Mutating a helical minibinder against a Streptomyces TetR/AcrR regulator

An arginine ringed by binder side chains stood out at this site, a largely helical patch on the C-terminal domain-containing protein of a Streptomyces TetR/AcrR family transcriptional regulator. All structures, and all calls on whether binding rose, fell or held, came from computation rather than measurement.

Target: MLSVARALRRRLRDHPHLVALVHERGLTDRMFLPAQRVLAREAHAAGLRGERAAEFVRAVQFQVVGHVLVERNRERAPAQHPAQEELRDAVSAGDDPALARALARPVDTERLFTTAVGALVRALLAPREEHPGADGRPGSR

Starting binder: DEFAELLARSKSIEYRVEEFVSSSPSDEDKDKLLDEIVDVFQERMEAAFENPDPDELLDDAFDEMERLFAKLFGGADN

Predicted complex (target, then binder):
Amino acid sequence: MLSVARALRRRLRDHPHLVALVHERGLTDRMFLPAQRVLAREAHAAGLRGERAAEFVRAVQFQVVGHVLVERNRERAPAQHPAQEELRDAVSAGDDPALARALARPVDTERLFTTAVGALVRALLAPREEHPGADGRPGSR
Amino acid sequence: DEFAELLARSKSIEYRVEEFVSSSPSDEDKDKLLDEIVDVFQERMEAAFENPDPDELLDDAFDEMERLFAKLFGGADN
Repeated sequence: MLSVARALRRRLRDHPHLVALVHERGLTDRMFLPAQRVLAREAHAAGLRGERAAEFVRAVQFQVVGHVLVERNRERAPAQHPAQEELRDAVSAGDDPALARALARPVDTERLFTTAVGALVRALLAPREEHPGADGRPGSR
Repeated sequence: DEFAELLARSKSIEYRVEEFVSSSPSDEDKDKLLDEIVDVFQERMEAAFENPDPDELLDDAFDEMERLFAKLFGGADN
């Protein structure tokens, strides 16, 4: 699960021109279909079904794409960096100098991605609280 | 072996793209070749994800897809 997400992130980051061409030609859904199929198999192997399996596939896909887009945008538009500098300055005047120092460093995007997706996957695979109407019964699938 | 056949299809498509670029192809012929490129890419990705060490297979698939798209669209800025 995490290995598929990591592999996809790396290739999307390593091939920005392909990603742009695929998007321009309207082929984005076809490009992601193999990854979605693998994620669906992983969800099923973990015991997810129906709407929960769909939620898993979409959530992981959105997380991967979202990280790639934000990471590329920060690389192309350094002006977004000032928001972090402003937060760092505000926090250094406050109670948490360790946070201020951490925000002054460049983002370790590989580590952040691994941490975020790992937490997401654990949450999506955790047993849910049961409610009488919330059994996840699919209406259309 | 089915993976070897898949790679052979990929190579056949590469040769066809090179012939295609050197001619005056119709829009319909472009669409058909584009569909074949995408279909082979999908199959290569699925095969790579079934491999216990997928990294090289994924790199090769993405590299080939990028090369073919660049040739097919000729001179397009990225």

That arginine, target R11, met D55, L58, D59 and F62 on binder helix 3, while helix 2 lay along target L27, R30, P34 and R37. Mutations below are always in the binder, and each mutant was compared with the parent sequence, meaning the best design up to that point.

1. V38M, in helix 2, was predicted to bind better. Valine had touched only target R30, whereas the longer methionine also reached target L27, and binder F41 gained contact with target M31. Fuller coverage of this nonpolar patch probably helped. The mutant became the parent sequence.

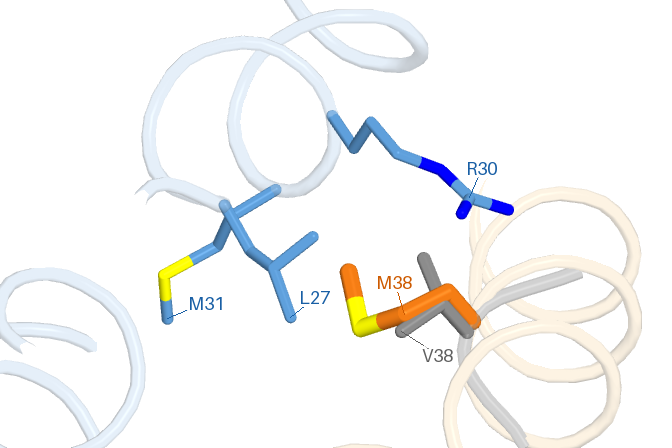
V38M with target L27, R30 and M31, showing the old side chain in gray, the new in orange and target residues in blue. Here and below, any dashes link polar atoms that lie close in one sampled model; some don't hold up in repeat predictions, and the text doesn't count them.

2. A76P made no real difference in silico and was not kept. Neither alanine nor proline at this loop position made lasting contact with the target.

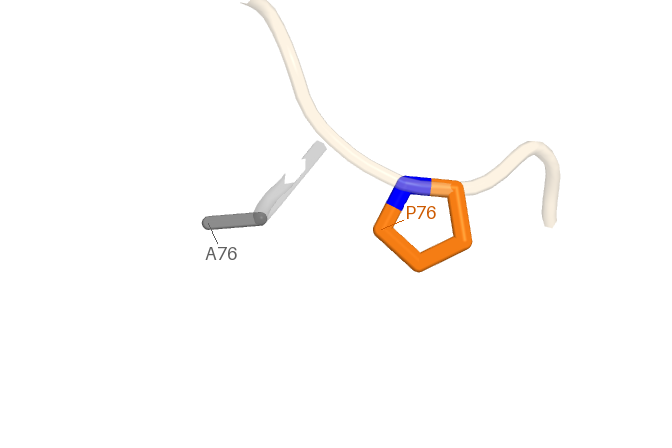
A76P, with the old binder overlaid on the new pose and no target residue near enough to draw.

3. With F62M, E66Y and D77E, predicted binding was much weaker. In helix 3, M62 kept target R11 and H15 but traded M31 for L18, and Y66 shifted from target H15 to H17. Loop residue 77 stayed out of contact. A poorer fit around target H15 was a plausible cause, though no mutation was tested alone.

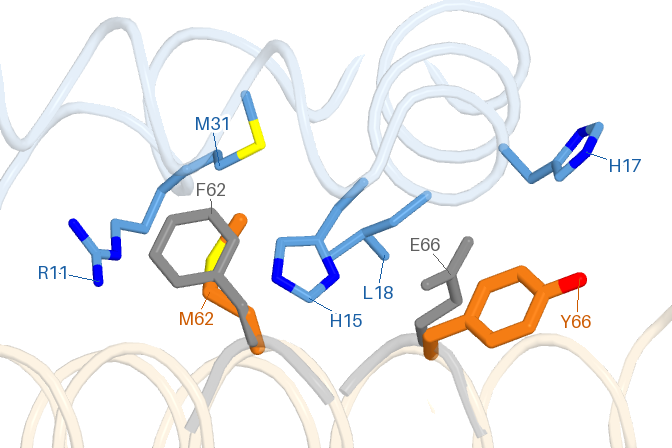
F62M and E66Y with target R11, H15, H17, L18 and M31.

4. D55E left predicted binding about level and was dropped. The longer acid in helix 3 kept the salt bridge and backbone hydrogen bond to target R11, and added a bridge to target R10 while losing its packing against R11. Either acid seemed to suit these arginines.

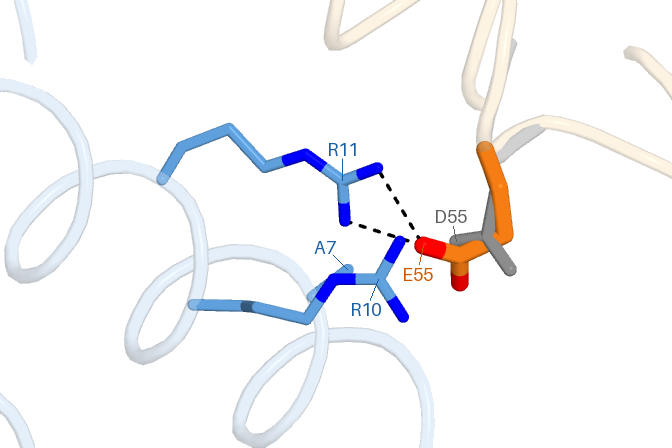
D55E with target A7, R10 and R11.

5. M45L, M65L, F69A and F73Y together were computed to be neutral, so the parent sequence stayed. The leucines preserved contact with target P34 and L18, respectively. A69 lost target L18, V22 and L27, retaining only L21, but Y73 added L21 and binder D31 formed a salt bridge with target R25. Those gains may have offset the missing ring.

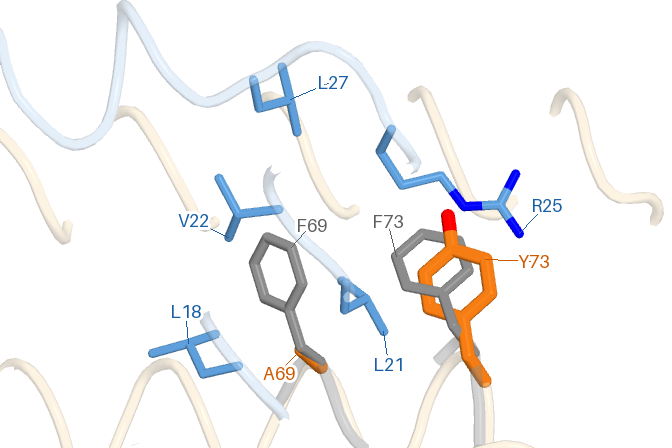
F69A and F73Y with target L18, L21, V22, R25 and L27.

6. D31Q, in helix 2, performed much like the parent sequence in silico and was set aside. Neither the acid nor the amide engaged the target consistently.

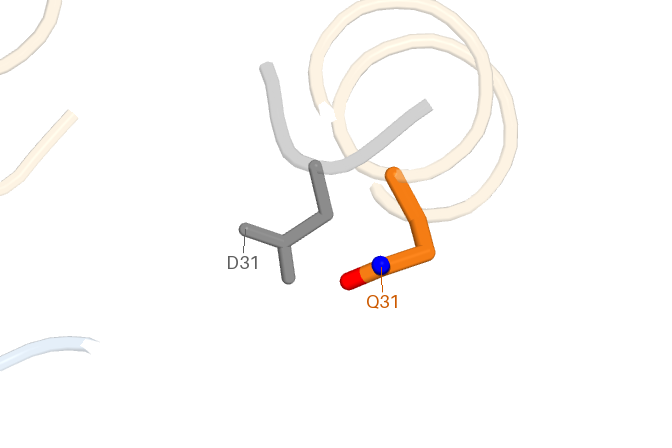
D31Q, with no target residue close enough to show.

7. Q42M, F62I and E66Q underperformed badly in silico. No reliable complex emerged, so the new contacts were unknown. The mutations removed a glutamine that had hydrogen-bonded to target R30, a ring lying against target R11, H15 and M31, and an acid beside target H15. Any of these could have mattered.

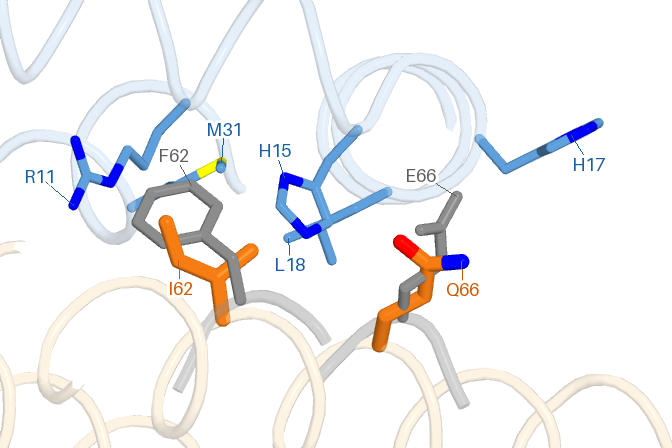
F62I and E66Q with target R11, H15, H17, L18 and M31.

8. F41I, F49M, F69M and F73P were computed to be unfavorable. I41 lost target M31, M49 lost target V4, and P73 lost target R25, although M69 picked up R25 while giving up L18 and L27. Reduced nonpolar coverage probably contributed, and proline, which lacks a backbone NH, may have disturbed the end of helix 3.

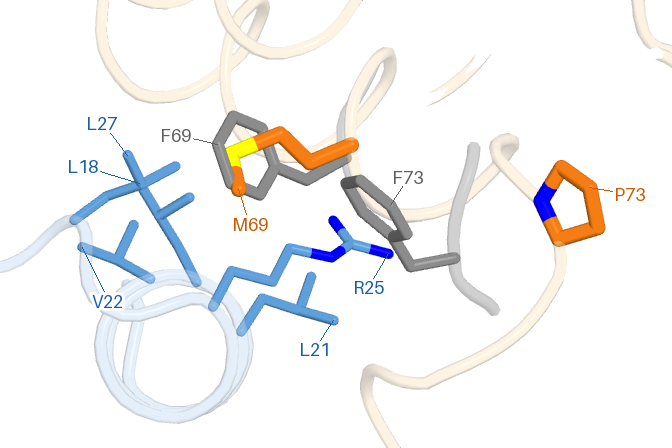
F69M and F73P with target L18, L21, V22, R25 and L27.

9. The modelled interface deteriorated sharply with M45F, L58F and F73I. The original residues had rested on target P34, R11 and R25, respectively, but the mutant could not be placed with confidence. Rigid rings at 45 and 58 might have crowded the interface, though there were no contacts to confirm this.

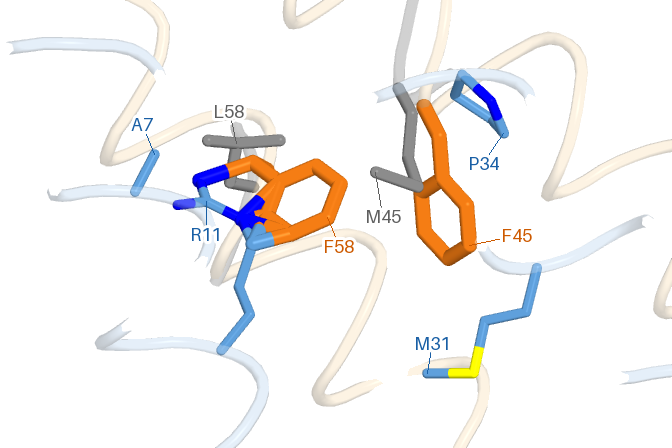
M45F and L58F with target A7, R11, M31 and P34.

10. F41L, D59N, E66H and F73A were predicted to bind far worse. Without a trustworthy pose, only the losses could be described: rings that had touched target M31 and R25, the charge behind a salt bridge to target R11, and the glutamate against target H15 and L18. Their separate costs were unknown.

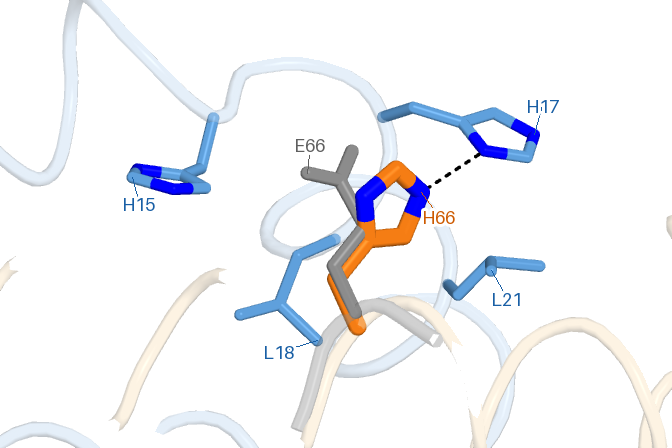
E66H with target H15, H17, L18 and L21.

11. For M45Q, predicted binding was essentially unchanged, and the mutation was not adopted. Glutamine still lay against target P34 and added a hydrogen bond to the backbone of target M31, while binder F62 lost touch with M31. This helix 2 position apparently tolerated some polarity.

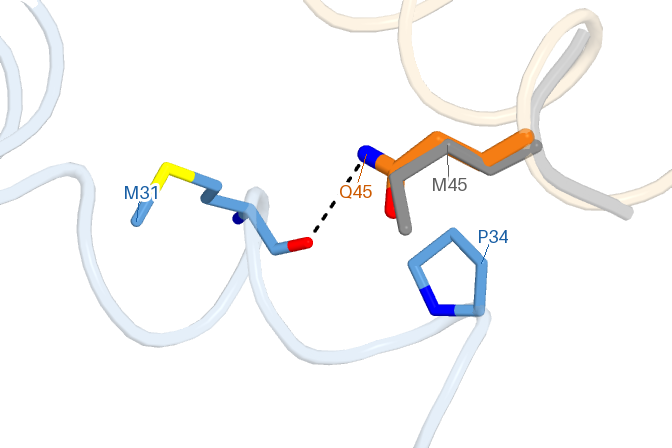
M45Q with target M31 and P34.

12. E46D, P54M and F62W outperformed the parent sequence in silico and were carried forward. Tryptophan kept the contacts with target R11, H15 and M31 and extended to L12 and L18, suggesting room for a broader ring. M54 reached target A7, where proline had made no steady contact, and D46 retained the salt bridge to target R37. The gain could not be assigned to any one mutation.

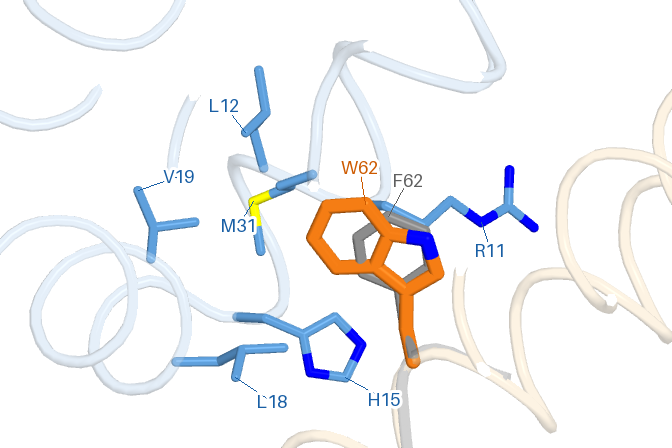
F62W with target R11, L12, H15, L18, V19 and M31.

13. Predicted binding fell steeply with D39E, Q42K, L58I and E66A. E39 still paired with target R30, and I58 still touched target R11. However, K42 lost the hydrogen bond to R30 and put a positive charge near target R37, while A66 lost both packing and hydrogen bonding with target H15. Repulsion and the missing H15 contact were the likeliest explanations.

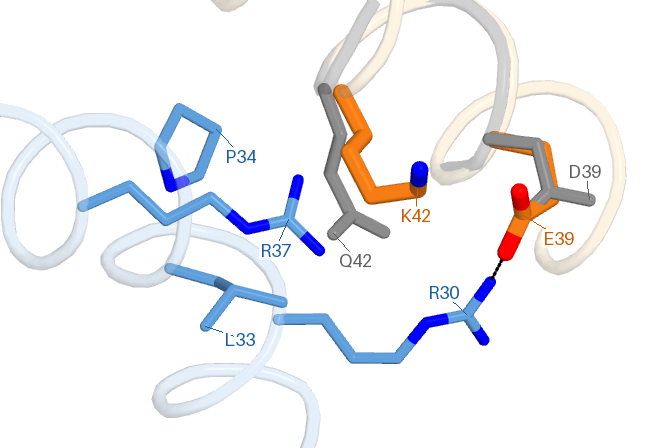
Q42K and D39E with target R30, L33, P34 and R37.

14. D55E, now on the parent sequence containing W62, was computed to be neutral and was left out. Glutamate made the same salt bridge and backbone hydrogen bond to target R11 as aspartate, so the extra length seemed to offer nothing.

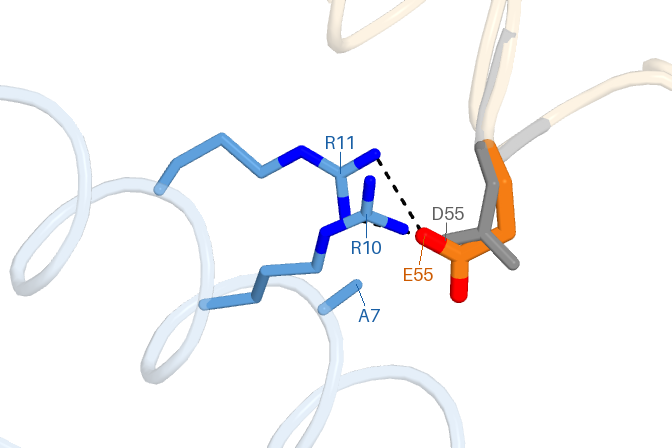
D55E alongside target A7, R10 and R11.

15. D31Q on this same parent sequence neither raised nor lowered predicted binding appreciably, and it was not retained. Aspartate had lacked a steady partner, and glutamine only grazed target R25.

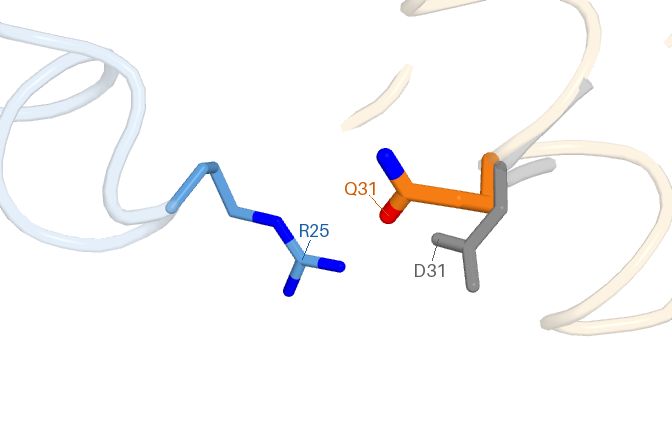
D31Q with target R25.

16. The modelled interface improved with D31Q, Q42V, E64N and F69Q, and all four were kept. Q31 now lay against target R25 and hydrogen-bonded to its side chain and backbone. V42 gave up target R30 but kept P34, Q69 kept target L18 and L21 while releasing V22 and L27, and N64, like E64, had no steady contact. Binder D27 and L34 also engaged target R25, and M38 reached target V22. Since D31Q alone had been neutral, the smaller side chains at 42 and 69 may have let helix 2 settle closer.

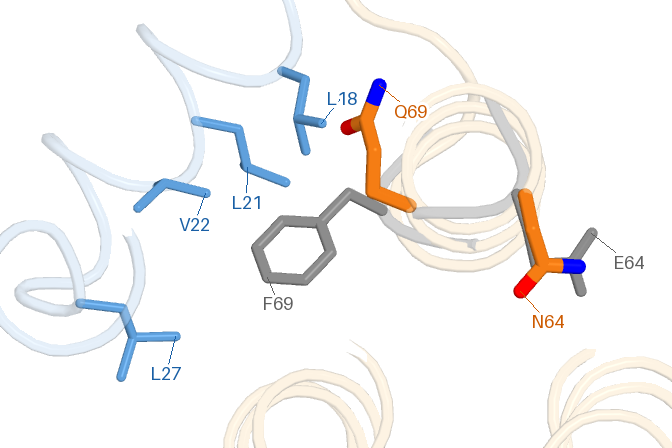
F69Q and E64N with target L18, L21, V22 and L27.

Mutant 16 was the best overall, with a confidently modelled interface and predicted binding far stronger than at the start. It carried D31Q, V38M, Q42V, E46D, P54M, F62W, E64N and F69Q.

Final binder: DEFAELLARSKSIEYRVEEFVSSSPSDEDKQKLLDEIMDVFVERMDAAFENPDMDELLDDAWDNMERLQAKLFGGADN

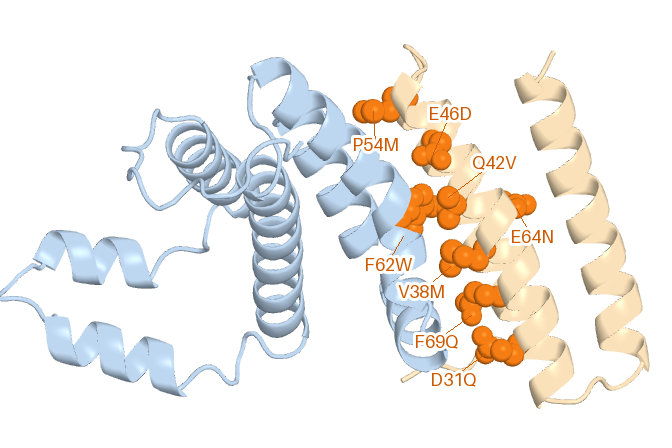
The final complex, with the target in pale blue, the binder in pale orange and side chains changed from the start as orange spheres.

Overall, the predictions favored nonpolar packing bordered by acids facing the target's arginines. Binder D35 and D39 paired with target R30, D46 with R37, D55 and D59 with R11, and D27 with R25, which Q31 also hydrogen-bonded. The only gain from a single mutation came from methionine at binder 38, over target L27 and R30. Evidence from combined mutations favored tryptophan at 62, across target R11, H15, L18 and M31, along with valine at 42, leucine at 58 and aromatics at 41, 49 and 73. Position 45 accepted methionine, leucine or glutamine, 55 took either acid, and 69 did not need a ring.

The predictions argued against lysine at binder 42 near target R37, smaller aliphatic residues at 62, and replacing E66 beside target H15. Every mutant that altered E66 was predicted to bind far worse, although each carried other mutations too.